Q: The target is probable soluble cytochrome b562 2 from Yersinia pestis: ASVADDMETIAEHYGKVLKADSTAVIKQDLQAMRVAAVDAQKGIPTKLKSKVEDSPEMKDFRHGMDVLIGEIDGALALADQGKLDEAKQAAQDFKDTRNTYHKKYR

The starting binder is a nanobody, numbered sequentially along its chain: EVQLVESGGGLVQPGGSLTLSCAASGFPFSVYTMAWYRQAPGKKRELVAFIFSSGRPYYMDSVKGRFTISRDNAKNSVYLQMNSLRAEDTAVYYCAALGTPYGGPSWGQGTLVTVSS

A: All structures and binding effects here are predicted, not measured.

Q: Is complex formation favoured or disfavoured by V31T+Y58F?

A: Disfavoured, in the prediction. Binder Val31 rests against target His63, Asp66 and Val67, whereas threonine only grazes Val67. Phenylalanine lacks the hydroxyl of binder Tyr58 and loses its hydrogen bond to target Asp93. The pose shifts, and the start remains the reference.

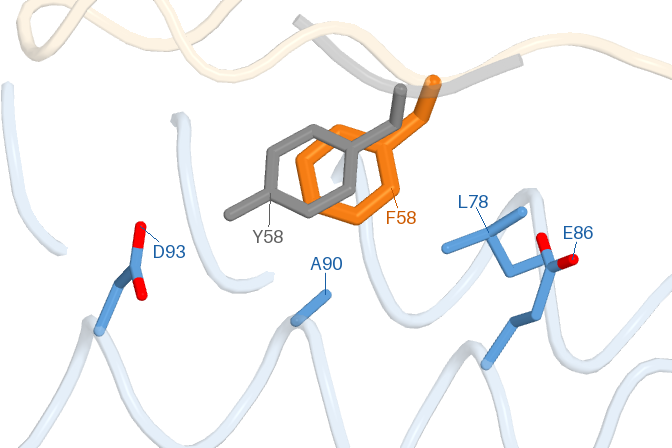
Y58F near target Leu78, Ala90 and Asp93, with the old side chain gray, the new orange and target residues blue. Only one of the repeated predictions is pictured each time, with dashes for its possible hydrogen bonds; the text goes by what most predictions agree on, which may be fewer bonds.

Q: Does T33Y+F52R+T100D leave binding intact?

A: No, it severely impairs predicted binding. Binder Thr33 hydrogen-bonds to the backbone of target Gly70; the bulkier tyrosine bonds to target Asp93 instead. Binder Arg52 forms a salt bridge with that aspartate while binder Arg56 loses its own, suggesting competition for one partner.

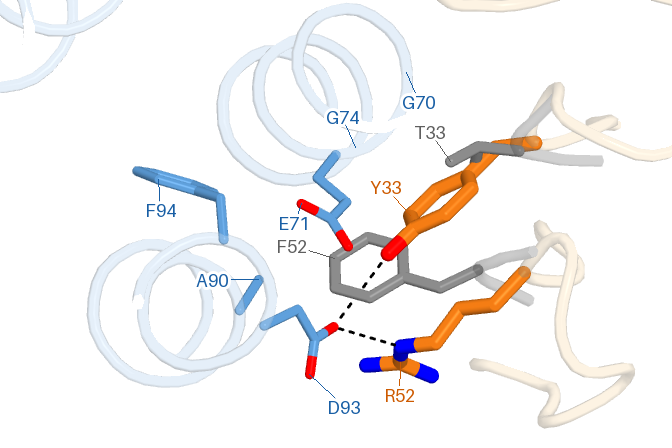
T33Y+F52R near target Gly70, Glu71, Asp93 and Phe94.

Q: Is it correct that R56F+Y58L+G99Y outperforms the reference?

A: Incorrect; it is predicted to underperform badly. The mutations remove the side chains that bond to target Asp93 and replace binder Gly99, whose backbone bonds to target Asp73. No reliable pose emerges, so the new contacts are unknown.

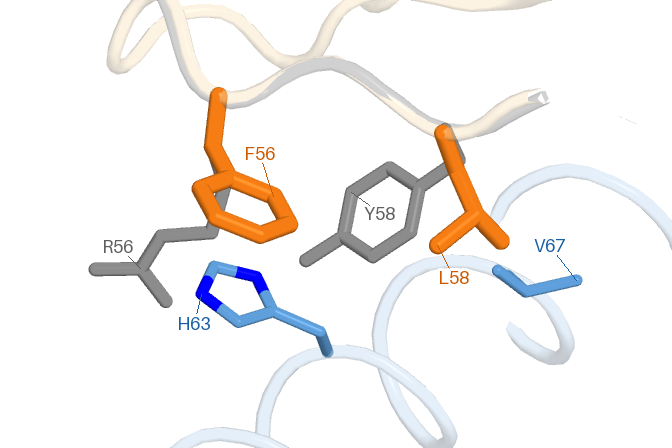
R56F+Y58L near target His63 and Val67, with the old binder overlaid on the new pose.

Q: Does T33N+F50Q+G99K favour or disfavour the complex?

A: It strongly disfavours the modelled complex, leaving its geometry uncertain. In the reference, binder Phe50 covers target Gly74 and Leu78. Polar glutamine plausibly suits that nonpolar patch poorly, but the three mutations cannot be separated.

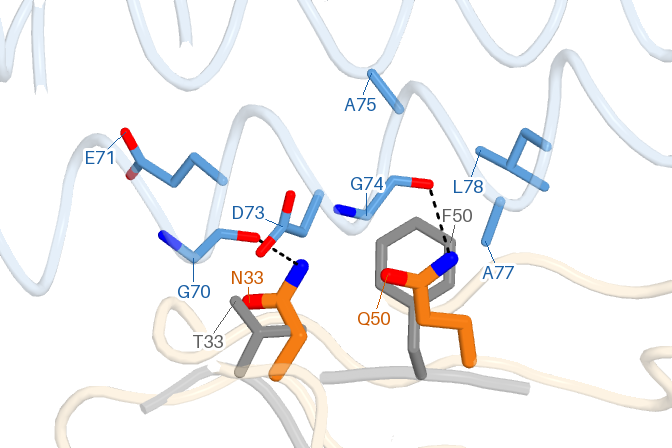
T33N+F50Q near target Gly70, Gly74 and Leu78.

Q: Does binding survive V31R+T33L+G99Y intact?

A: No, predicted binding is greatly impaired, with no dependable pose. Binder Thr33 and Gly99 normally lie close against a target helix, where larger side chains may not fit.

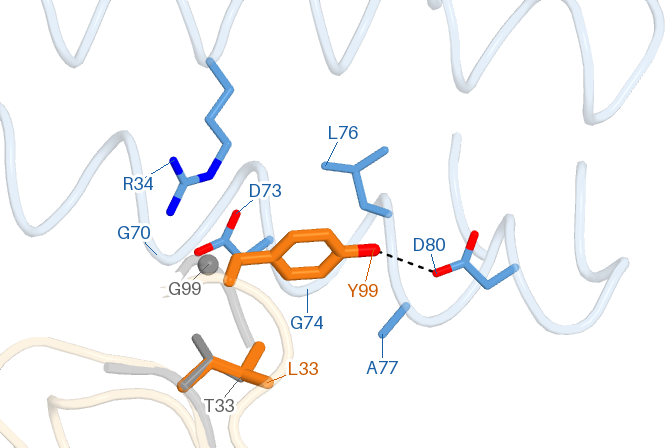
T33L+G99Y near target Gly70, Asp73 and Ala77, with the old binder overlaid on the new pose.

Q: Does R56N+G99K+T100Y outperform the reference?

A: No, it is predicted to underperform. Binder Asn56 offers target Asp93 a hydrogen bond in place of a salt bridge. Binder Tyr100 takes over the backbone bond to target Asp73 and reaches Asp80, but this apparently cannot offset the losses, which include contacts from binder Val31.

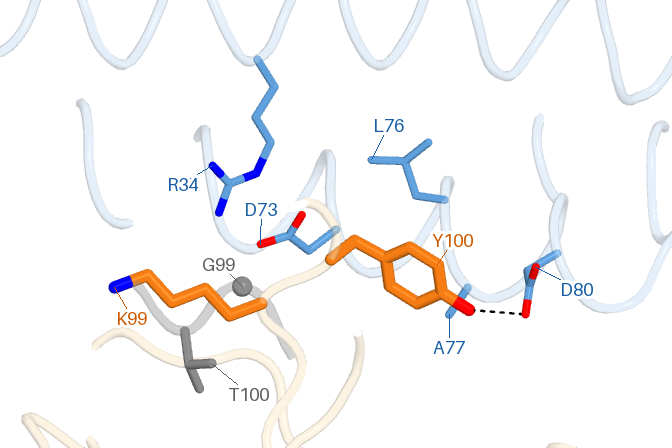
G99K+T100Y near target Arg34, Asp73 and Asp80, with the old binder overlaid on the new pose.

Q: Is complex formation favoured or disfavoured by P28T+T100F?

A: Favoured in the prediction, making this the reference. Binder Thr28 meets target His63, where proline had no steady contact. The backbone of binder Phe100 bonds to target Arg34, and binder Pro101 and Tyr102 settle against target Val38. The gain may reflect loop placement more than the new ring's own contacts.

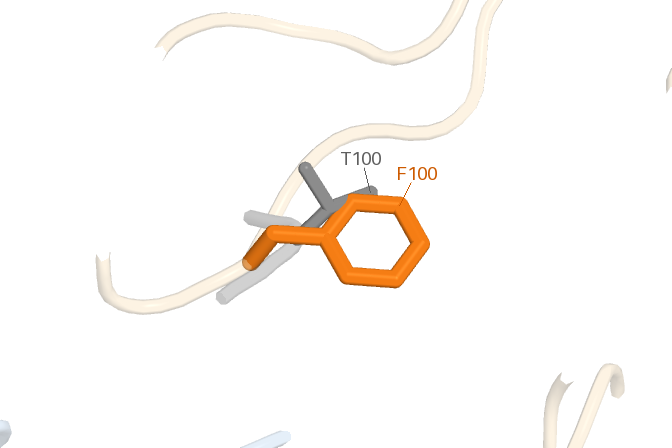
T100F, with no target residue near enough to draw.

Q: Does F52N+Y102W leave binding intact?

A: Yes, predicted binding is essentially untouched. Binder Asn52 trades ring contacts with target Glu71 and Phe94 for a hydrogen bond to Asp93, while binder Trp102 lets go of target Val38. Gains and losses seem to cancel, and neither mutation is kept.

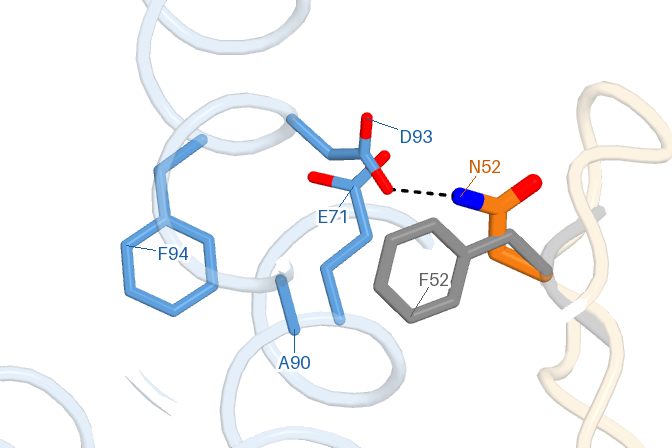
F52N near target Glu71, Asp93 and Phe94.

Q: Is it correct that Y32H+L98M+P101K outperforms the reference?

A: Correct, by a slight predicted margin, and it becomes the reference. The new residues still touch target Asp66, Asp73 and Val38, respectively, while hydrogen bonds to target Asp66 and Arg34 disappear. The contacts do not explain the gain.

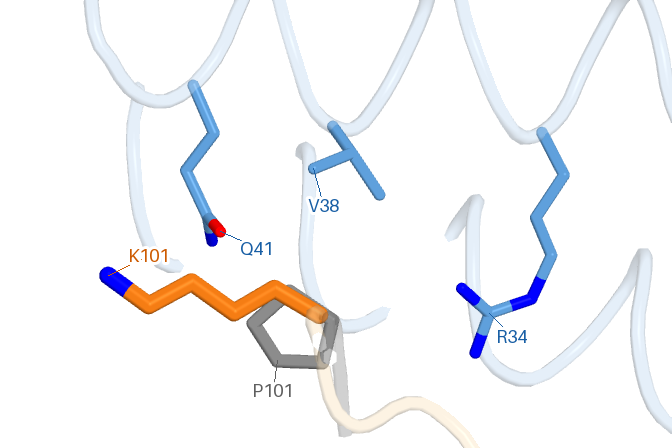
P101K near target Arg34, Val38 and Gln41.

Q: Does V31T+M98L favour or disfavour the complex?

A: Neither; predicted formation is about the same, and the reference stands. Binder Thr31, similar in shape to valine, keeps its contacts with target His63, Asp66 and Val67. Binder Leu98 lies against target Asp73 as methionine does.

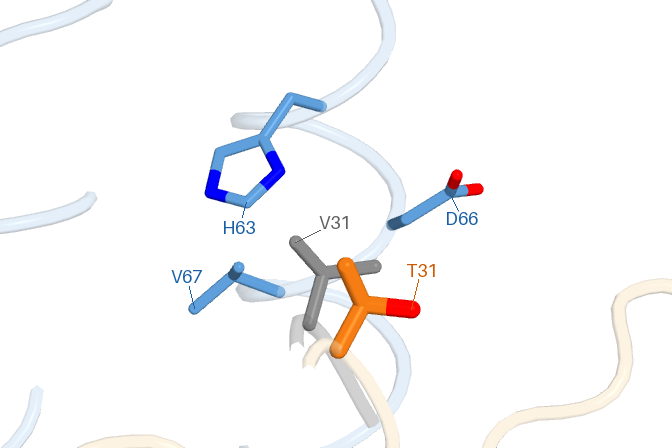
V31T near target His63, Asp66 and Val67.

Q: Does T33Q+F100W preserve binding?

A: No, predicted binding falls sharply. Binder Gln33 bonds to target Glu71 instead of the Gly70 backbone, and binder Trp100 leaves target Arg34 for His63. The pose shifts and binder Val31 loses its contacts, perhaps because the larger residues cannot fit the original arrangement.

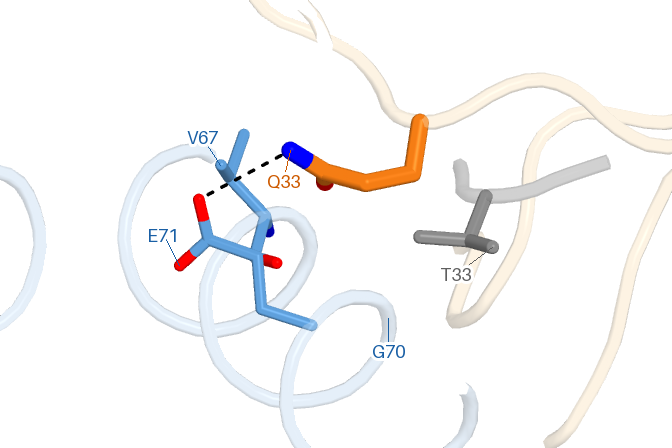
T33Q near target Val67, Gly70 and Glu71.

Q: Does Y58F+M98F outperform the reference?

A: No, predicted performance is on par, so neither mutation carries forward. Binder Phe98 extends beyond target Asp73 to Gly74 and Ala77, while binder Phe58 gives up the hydrogen bond to target Asp93. Added packing may balance lost polar contacts.

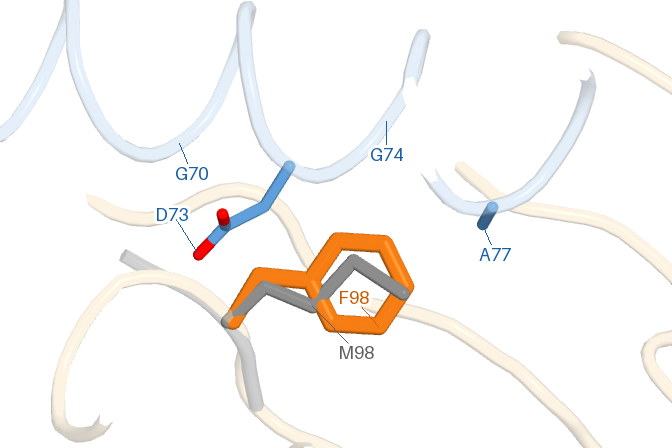
M98F near target Asp73, Gly74 and Ala77.

Q: Is complex formation favoured or disfavoured by T33N+F52N+M98R?

A: Strongly disfavoured, as modelled. Binder Arg98 gains a salt bridge to target Asp73, and binder Asn52 bonds to target Asp93. However, binder Asn33 loses the bond to target Gly70, the pose moves and binder Val31 disengages. New polar pairs apparently cannot replace the original fit.

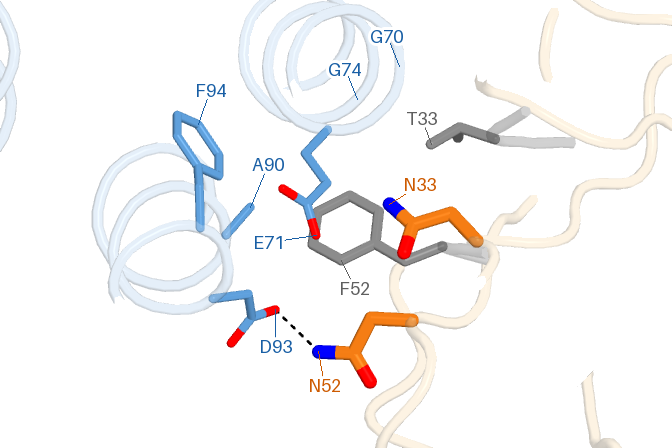
T33N+F52N near target Gly70, Glu71 and Asp93.

Q: Does V31T+M98L+K101P leave binding intact?

A: Yes, predicted binding is essentially unchanged, and the reference stays. Binder Thr31 loses touch with target Asp66, while binder Pro101 keeps target Val38 and restores a backbone bond to Arg34. Since V31T+M98L is also neutral, lysine versus proline seems to matter little here.

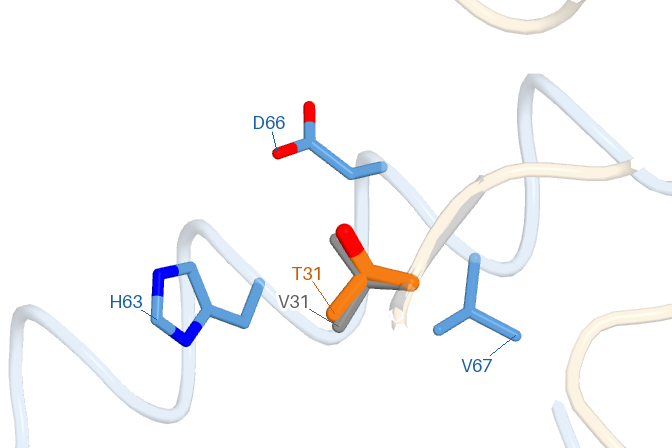
V31T beside target His63, Asp66 and Val67.

Q: Is it correct that Y58K+G99K outperforms the reference?

A: Incorrect; it is predicted to bind far worse. Despite its complementary charge, binder Lys58 makes no lasting contact, whereas tyrosine lies against target Ala90 and Asp93. Binder Lys99 loses the backbone bond to target Asp73, which may depend on glycine's flexibility.

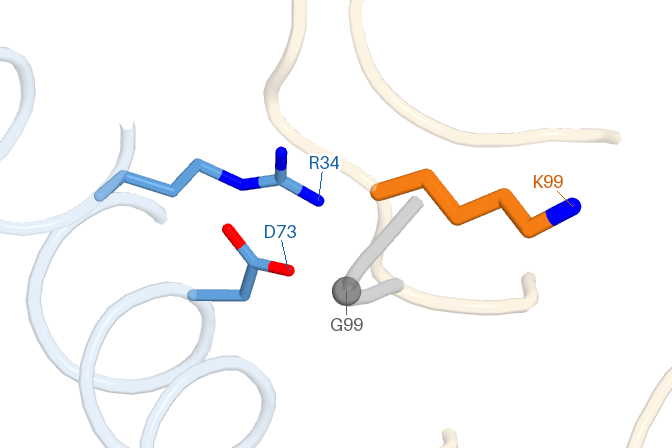
G99K near target Arg34 and Asp73, with the old binder overlaid on the new pose.

Q: Does S53A+Y58F favour or disfavour the complex?

A: It slightly favours the predicted complex and becomes the reference. Binder Ala53 nestles against target Val67, which serine only brushes. Binder Phe58 keeps target Ala90 but releases Asp93, which binder Phe52 now touches. A better nonpolar match at position 53 is plausible, though no design isolates it.

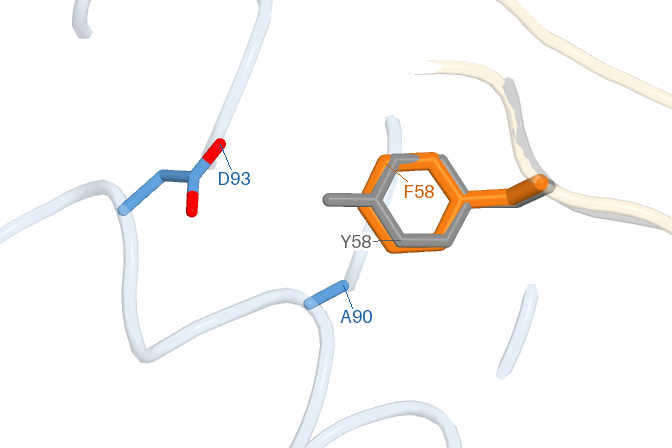
Y58F near target Ala90 and Asp93.

Q: Does H32Y+M98L leave binding intact?

A: No, it impairs predicted binding. Binder Tyr32 only skims target Asp66, where histidine sits closely, while binder Leu98 retains target Asp73. M98L appears in two neutral designs, so H32Y is the likelier cause, although both of those also carry V31T.

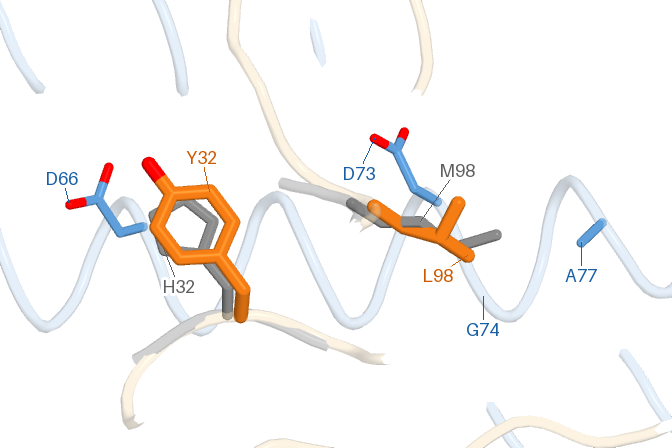
H32Y+M98L near target Asp66, Asp73, Gly74 and Ala77.

Q: Which design is best overall?

A: The one carrying P28T+Y32H+S53A+Y58F+L98M+T100F+P101K. It is predicted to bind far better than the start, with a confidently modelled interface.

Its sequence is: EVQLVESGGGLVQPGGSLTLSCAASGFTFSVHTMAWYRQAPGKKRELVAFIFASGRPFYMDSVKGRFTISRDNAKNSVYLQMNSLRAEDTAVYYCAAMGFKYGGPSWGQGTLVTVSS

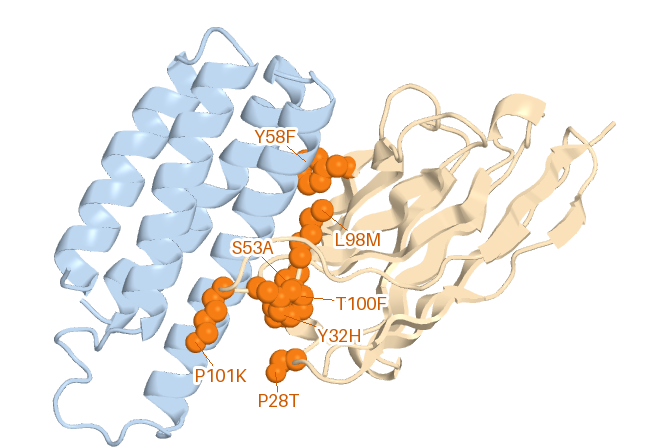
The final complex, with the target pale blue, the binder pale orange and side chains that differ from the start as orange spheres.

Q: What does this target want from a binder?

A: The predictions favour a close fit against its helices. That means keeping small binder residues at the centre: Thr33 bonding to the backbone of target Gly70, and Gly99 bonding through its own backbone to target Asp73.

Around them, they favour nonpolar contacts: binder Val31 and Ala53 at target Val67, binder Leu47 and Phe50 at target Leu78, and a ring at binder position 58 over target Ala90, with the hydroxyl dispensable. Binder Arg56 supplies a positive charge for target Asp93. The best design also places binder His32 against target Asp66 and the binder's 100–101 segment beside target Arg34 and Val38, while binder position 98 accepts leucine, methionine or phenylalanine.

The predictions argue against enlarging binder positions 33 and 99, or trading the ring at 58 for leucine or lysine. Every such design fares worse, though always alongside other mutations, and adding positive charge near the target's aspartates does not rescue them.